Researcher: The target is a DUF4440 domain-containing protein from Actinomycetes.

Target sequence: MSTDILSTVLDTWKAAVDAHEPERVAELFTEDAIFQGLHPYSVGRAGVAAYYDAQPRGMTADYRIVETRRLAEDVVLGYAGVEFAFTDRPTLPVHLSVVARRTGDRWLIAHYQVSRL

Starting binder sequence: QNERALEDAKRIIAKHRTFYRKWFKQIKKEFNLDDLEAIREFLEYFSLPDDEFSDEELEELYQVLMAQ

Predicted complex (target, then binder):
């Protein structure tokens, strides 16, 4: 099911984010992924790794999937609420739009975009 | 506080130097900036550990960015 696909991907993403393992976060993305956190966008894994490495240690992510769409056999769109918690600043709530593609036998993020609430 | 932010910025820039250098050159060219203006714009653009850095501190970050 599309929700199971997204939960598997986002659980792995959360684990890598919470552990401050930016290269492991980047491995969840396709080579040509369009990524936009709260900063200007980047393309590819290097920008993802740089983005998450720049986040403060101790930051954790909690997500809740709100909507899913199966756009094609190998394409799932997800929309999630995400809360980023920090040790030294207020929790940051965002909405996350993510597109995952099946690449070989894995589902990888091809597009990732957040917005502030 | 400011010293910690500066050291964190240096570490992150050095680790991801190839990626950041490409973006820095694009920003500097697109907005026709000098080096210090470009470093300040670059830091804001990527929200790197953000403090008000002095010109001397910005020069240090520039040297880290452009190191071999």
């Amino acid at each position: 099911m599309s929700t199971d696909i997204l939960s598997t991907v986002l659980d792995t993403w959360k684990a890598a984010v919470d552990a401050h393992e930016p290269e492991r976060v980047a491995e969840l993305f396709t080579e040509d992924a369009i990524f936009q956190g709260l900063h200007p966008y980047s393309v590819g894994r290097a920008g993802v790794a740089a983005y998450y490495d720049a986040q403060p240690r101790g930051m954790t992510a909690d997500y809740r999937i709100v909507e899913t769409r199966r756009l094609a056999e190998d394409v799932v769109l997800g929309y999630a609420g995400v809360e980023f918690a920090f040790t030294d600043r207020p929790t940051l709530p965002v909405h996350l739009s993510v597109v995952a593609r099946r690449t070989g036998d894995r589902w990888l993020i091809a597009h990732y975009q957040v917005s502030r609430l | 506080q400011n010293e910690r932010a500066l050291e964190d910025a240096k570490r992150i820039i050095a680790k991801h130097r190839t990626f950041y250098r490409k973006w820095f050159k694009q920003i500097k060219k697109e907005f026709n900036l000098d080096d210090l203006e470009a470093i300040r714009e670059f830091l804001e653009y990527f929200s790197l550990p953000d403090d008000e850095f002095s010109d001397e501190e910005l020069e240090e970050l520039y040297q880290v960015l452009m190191a071999q």

Modeller: The structures, and whether each change helps or hurts binding, are computed predictions that no measurement has confirmed.

Researcher: What do p.Lys15Leu and p.Phe19Met do in the binder's first helix?

Modeller: This candidate is predicted to bind far worse than the starting design. Lys15 forms salt bridges with target Glu23 and Asp53, while Phe19 lies against target Ser42, Ala46, Gly47 and Ala50. The candidate has no reliable pose. Losing the positive charge is a plausible cause, but the replacements cannot be separated.

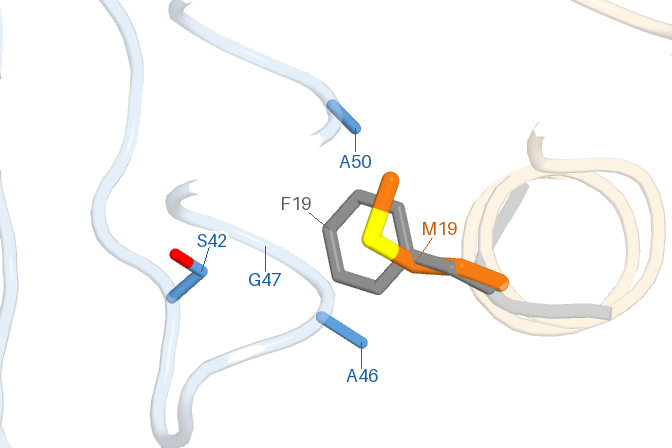
p.Phe19Met is overlaid on the earlier pose, old side chain gray and new orange, with target Ser42, Ala46, Gly47 and Ala50 in blue. The close-ups each come from a single predicted structure, whose polar contacts are dashed; the description keeps to bonds found in a majority of the models.

Researcher: How about p.Arg11Trp and p.Lys15Gln, with p.Tyr45Ile and p.Phe46Tyr in the second helix?

Modeller: They underperform badly in silico, with no dependable placement. Arg11 and Lys15 both pair with target Asp53, and neither new residue is charged. The Tyr45 ring also disappears from target Pro40, while Phe46 only grazes target His39. Any of these changes could contribute.

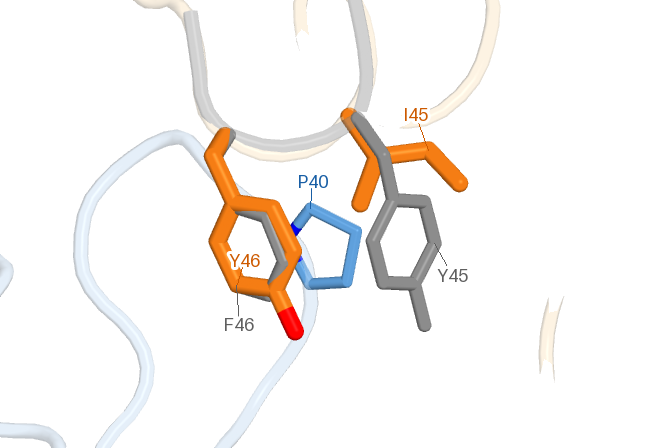
p.Phe46Tyr and p.Tyr45Ile are overlaid on the earlier pose near target Pro40.

Researcher: And p.Arg11Tyr, p.Tyr20Phe and p.Tyr45Arg, plus p.Leu48Ala in the loop after the second helix?

Modeller: Predicted binding is again much worse, and the pose is uncertain. The candidate gives up the Arg11 salt bridge and puts a charge where Tyr45 meets target Pro40. It also trims Tyr20, beside target Ala50, and Leu48, which brushes target Ala54. No single culprit emerges.

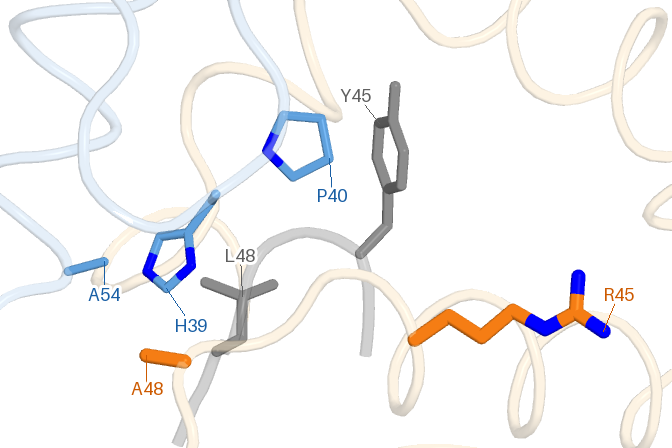
p.Tyr45Arg and p.Leu48Ala are overlaid on the earlier pose by target His39, Pro40 and Ala54.

Researcher: What about p.Tyr45Phe with p.Phe46Tyr?

Modeller: The pair performs about the same in silico, so the starting design stays the running best. Phe45 keeps the contact with target Pro40, and Tyr46 sits more fully against target His39. Both positions remain aromatic, which suggests their hydroxyls matter little here.

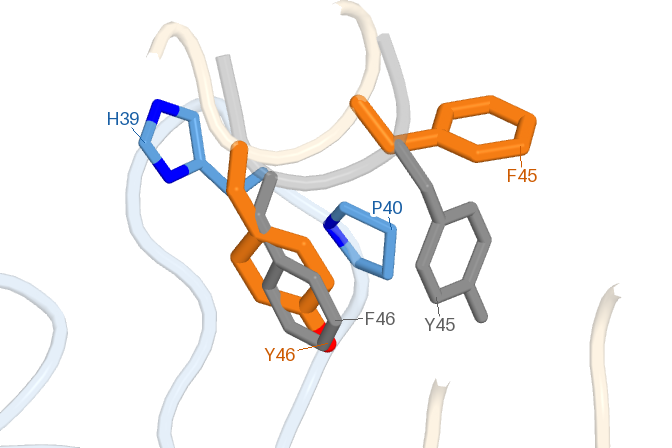
p.Phe46Tyr and p.Tyr45Phe are shown with target His39 and Pro40.

Researcher: What happens with p.Ile12Val and p.Phe19Leu, both in the first helix?

Modeller: That candidate is predicted to bind better and becomes the running best. The pose shifts: position 12 moves from target Ala54 to Asp53, and Leu19 keeps only target Ala46. Binder Tyr20 gains a hydrogen bond to the backbone of target Ala50, and binder Trp23 reaches target Pro40 and Gly47, although Tyr45 leaves Pro40. Smaller side chains may let the helix settle against this alanine- and glycine-rich surface.

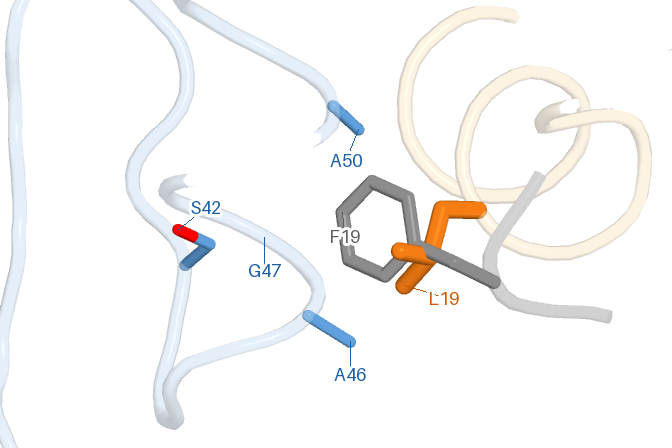
p.Phe19Leu is shown with target Ser42, Ala46, Gly47 and Ala50.

Researcher: From there, what of p.Leu19Asn, p.Gln26Asn, p.Phe46Lys and p.Leu48Ala?

Modeller: Together they underperform the running best by a wide margin in silico, leaving no credible pose. Leu19 covers target Ala46, Gln26 in the same helix touches target Pro40, Phe46 now lies on target Pro40, Tyr51 and Ala54, and Leu48 also meets Ala54. Polar or shorter side chains probably serve these largely nonpolar contacts poorly.

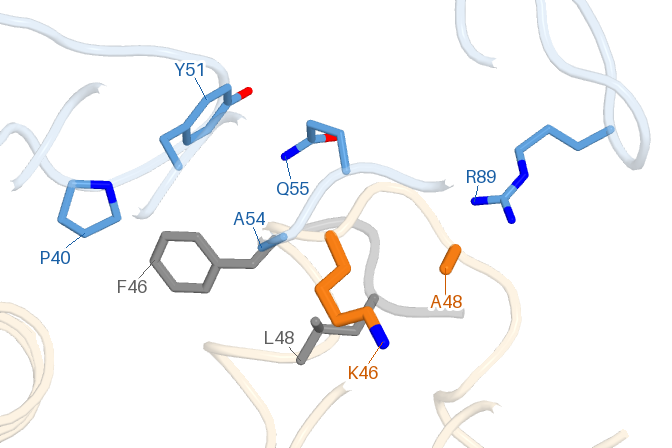
p.Phe46Lys and p.Leu48Ala are shown with target Pro40, Tyr51, Ala54, Gln55 and Arg89.

Researcher: And p.Tyr45Asn alone?

Modeller: It is predicted to bind far worse. Tyr45 rests against target His39 in the running best, and with asparagine no trustworthy pose remains. Since phenylalanine is tolerated in the earlier pair, the broad ring is probably what this target loop needs.

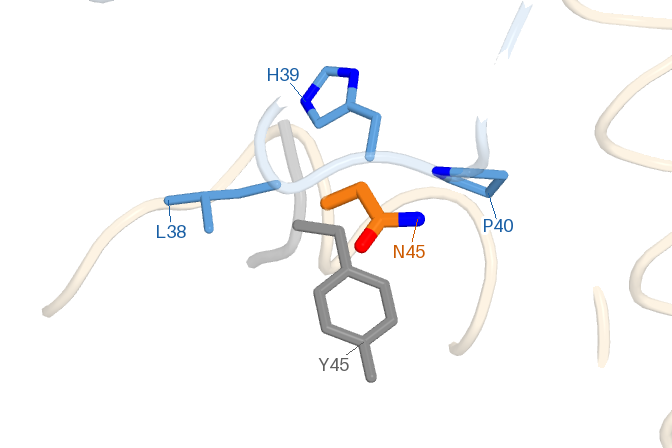
p.Tyr45Asn is shown with target Leu38, His39 and Pro40.

Researcher: How do p.His16Leu, p.Leu19Ile, p.Tyr20Phe and p.Tyr45Thr fare?

Modeller: They underperform severely in silico, with no settled pose. First-helix His16 hydrogen-bonds to target Asp53, and Tyr20 to the backbone of target Ala50, which the new side chains cannot do. Position 19 changes shape beside target Ala46. Losing the Tyr45 ring might suffice, so the other replacements cannot be judged.

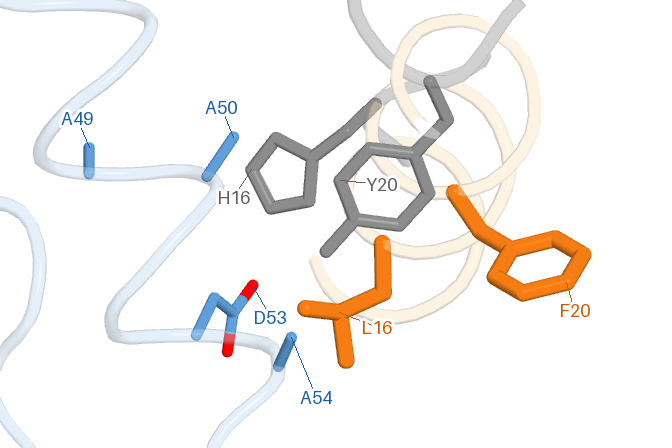
p.His16Leu and p.Tyr20Phe are overlaid on the earlier pose by target Ala49, Ala50, Asp53 and Ala54.

Researcher: What does p.Lys15Tyr do by itself?

Modeller: The prediction is for much worse binding, without a reliable pose. Tyrosine cannot reproduce the lysine's salt bridges to target Glu23 and Asp53. A need for positive charge here would also fit the earlier leucine and glutamine candidates.

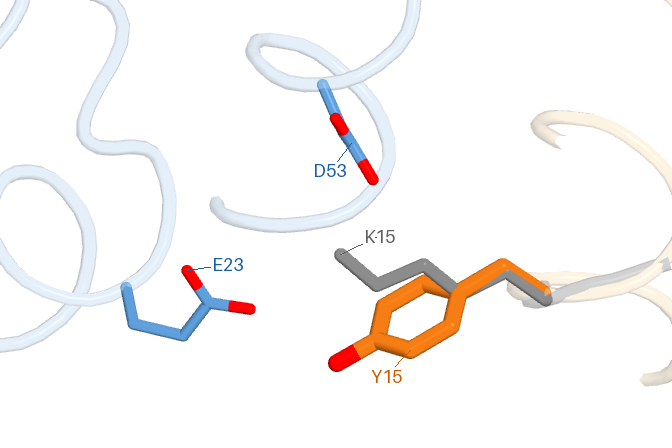
p.Lys15Tyr is overlaid on the earlier pose beside target Glu23 and Asp53.

Researcher: What about p.Asp8His and p.Leu19Val in the first helix, with p.Ser47Asn and p.Asp50Ala in the loop?

Modeller: This set outperforms the running best in silico and takes its place. Asp8 has no steady contact, whereas His8 hydrogen-bonds to the backbone of target Ala54 and Gln55. Val19 meets target Ala50 instead of Ala46. Asn47 keeps the serine's hydrogen bond to target Gln55, adding contact with target Phe86 and a backbone hydrogen bond to target Arg89. Ala50 of the binder loses the aspartate's faint contact with that arginine. The added polar contacts may explain the gain, but no one replacement can take credit.

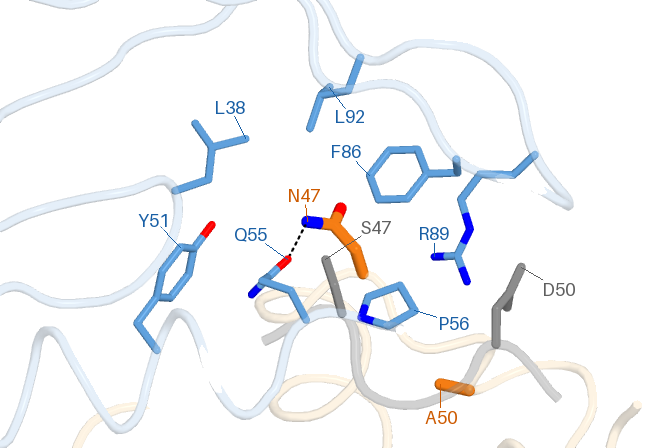
p.Ser47Asn and p.Asp50Ala are shown with target residues including Gln55, Phe86 and Arg89.

Researcher: And p.Val19Trp with p.Tyr45Trp?

Modeller: That pair is predicted to bind worse. Trp19 moves off target Ala50 onto Ser42 and Gly47, while Trp45 trades target Leu38 for Pro40 and keeps His39. Binder Trp23 loses target Gly47, Ala50 and its hydrogen bond to the backbone of target Tyr41. The added bulk may be crowding it out.

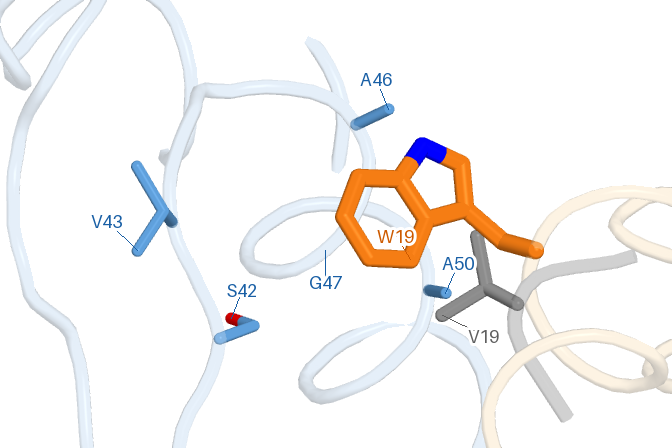
p.Val19Trp is shown with target Ser42, Val43, Ala46, Gly47 and Ala50.

Researcher: How does p.His16Gln with p.Phe46Met compare?

Modeller: It underperforms heavily in silico and yields no convincing pose. His16 lies against target Ala50 and hydrogen-bonds to Asp53, while Phe46 contacts target His39, Tyr51 and Ala54. Glutamine can still hydrogen-bond and methionine is still nonpolar, so shape or flexibility may matter, at either position.

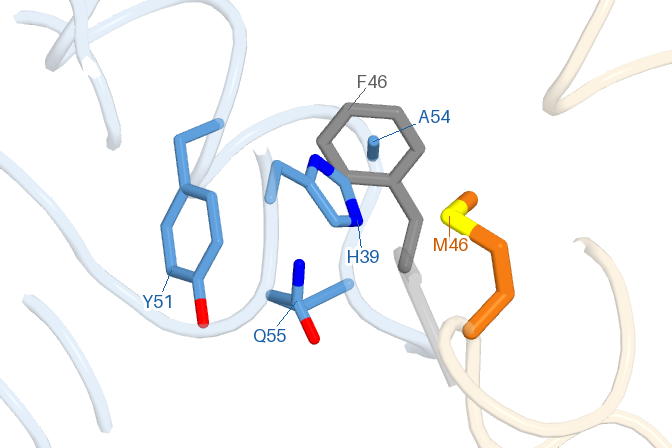
p.Phe46Met is shown with target His39, Tyr51, Ala54 and Gln55.

Researcher: What comes of p.Trp23Gln in the first helix and p.Asn47Gly in the loop?

Modeller: Predicted binding is about unchanged, so neither is kept. Gln23 retains target Pro40 and the backbone bond to Tyr41 but loses the tryptophan's wider packing. Gly47 of the binder keeps only the backbone bond to target Arg89. The pose shifts, and binder Gln26, Phe42 and Tyr45 gain contacts with target Tyr41, Pro40 and Tyr51 respectively, perhaps compensating.

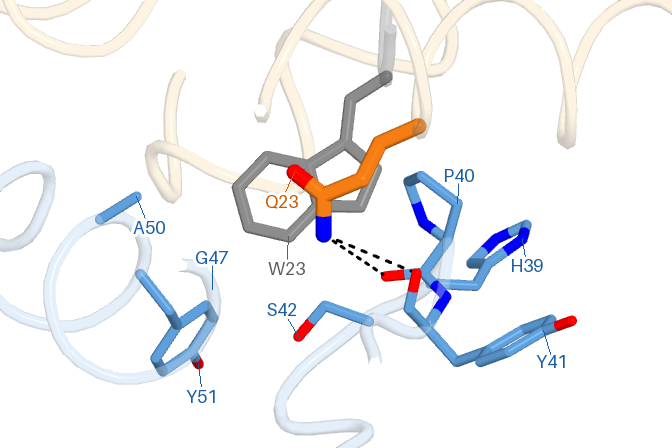
p.Trp23Gln is shown with target residues including His39, Pro40, Tyr41 and Tyr51.

Researcher: What about p.Phe46Leu with p.Leu48Thr?

Modeller: The combination is predicted to bind worse. Leu46 keeps target Ala54 but loses His39 and Tyr51. Thr48, like the leucine, only skims target Ala54 and Arg89, and no longer reaches Pro56. Binder Arg11 also loses its salt bridge to target Asp53. This pair alone cannot show which replacement is responsible.

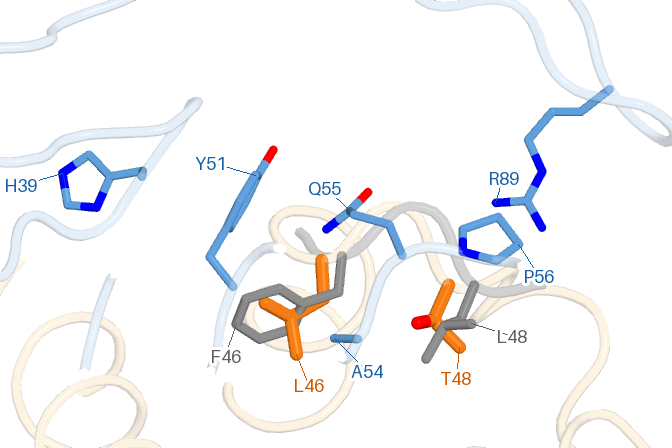
p.Phe46Leu and p.Leu48Thr are shown with target His39, Tyr51, Ala54, Gln55, Pro56 and Arg89.

Researcher: And p.Phe46Leu on its own?

Modeller: It outperforms in silico and becomes the running best. Leu46 gives up target His39 but holds Tyr51 and Ala54, and its backbone hydrogen-bonds to target Gln55. A compact, branched side chain may fit this spot better. The comparison points to p.Leu48Thr as the previous liability, though the light contacts at 48 do not explain why.

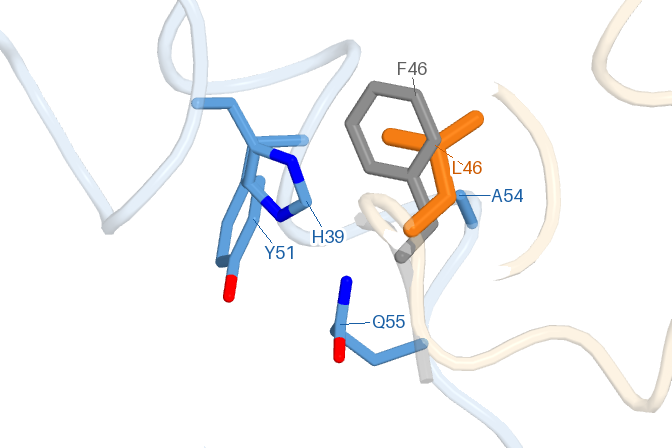
p.Phe46Leu is shown with target His39, Tyr51, Ala54 and Gln55.

Researcher: What do p.Tyr20Phe and, in the loop, p.Asp51Tyr do?

Modeller: They are predicted to bind better and are carried forward. Phe20 still lies on target Ala50, so the lost hydroxyl bond appears dispensable. The binder's new Tyr51 just brushes target Asp88, where the aspartate has no steady contact. Binder Glu44 gains a salt bridge, and Leu48 a backbone hydrogen bond, to target Arg89. Removing a negative charge near Asp88 may help, but neither replacement is isolated.

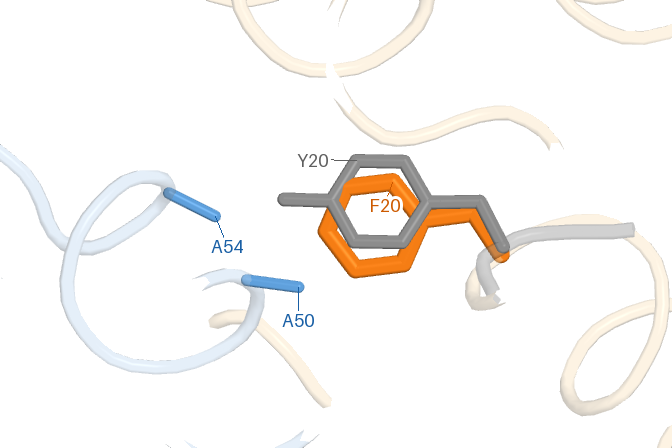
p.Tyr20Phe is shown with target Ala50 and Ala54.

Researcher: And p.Trp23Asn with p.Phe42Leu in the second helix?

Modeller: This candidate underperforms greatly in silico. Trp23 spans target His39, Pro40, Ser42 and Tyr51, whereas Asn23 reaches only Pro40. Neither residue at binder position 42 has a steady target contact, yet the Glu44 and Leu48 links to target Arg89 vanish. Lost packing may contribute, but glutamine at 23 is tolerated in another pairing, so asparagine's shorter reach or the change at 42 could matter.

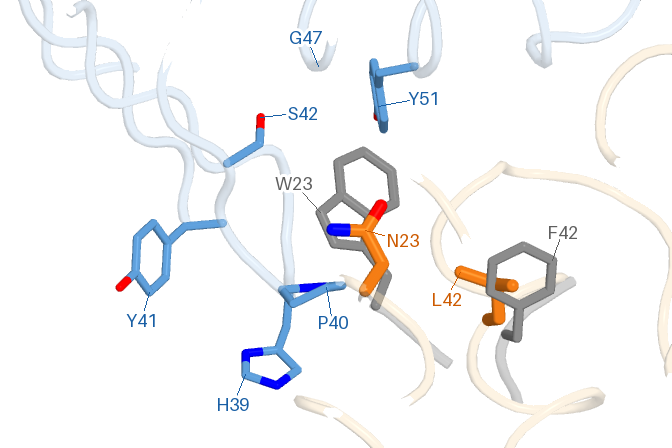
p.Trp23Asn and p.Phe42Leu are shown with target His39, Pro40, Tyr41, Ser42, Gly47 and Tyr51.

Researcher: Which design is best overall?

Modeller: The one carrying p.Asp8His, p.Ile12Val, p.Phe19Val, p.Tyr20Phe, p.Phe46Leu, p.Ser47Asn, p.Asp50Ala and p.Asp51Tyr. It is predicted to bind far better than the start, with a confidently modelled interface.

Its sequence is: QNERALEHAKRVIAKHRTVFRKWFKQIKKEFNLDDLEAIREFLEYLNLPAYEFSDEELEELYQVLMAQ

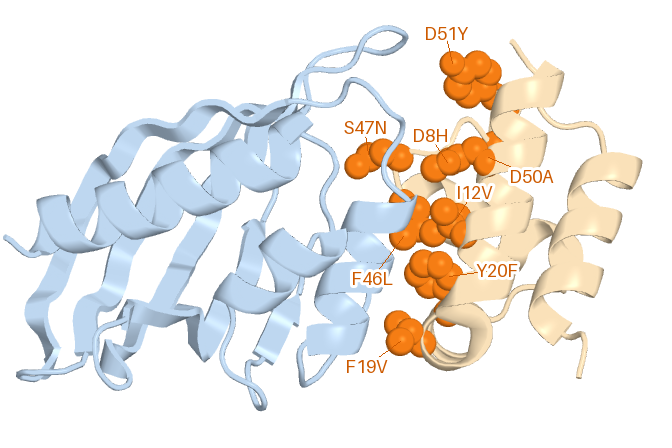
The final complex shows the target in pale blue, the binder in pale orange and the side chains that differ from the start as orange spheres.

Researcher: What does this target want from a binder?

Modeller: The predictions favor a first helix with compact nonpolar residues at 12 and 19, and phenylalanine at 20, against the target helix bearing Ala46, Gly47, Ala50 and Ala54. Binder Lys15 and His16 engage target Asp53, and His8 bonds to the backbone of target Ala54. The target loop from Leu38 to Ser42 is covered by binder Trp23 and an aromatic ring at 45. Binder Leu46 fits against target Tyr51 and Ala54, while Glu44, Asn47 and Leu48 hold target Arg89.

The predictions most clearly disfavor tyrosine in place of the charge at 15, asparagine in place of the ring at 45, and threonine at 48 alongside Leu46. Replacing His16, putting tryptophan at 19, or putting lysine or methionine at 46 also looks risky, though that evidence comes only from combined replacements.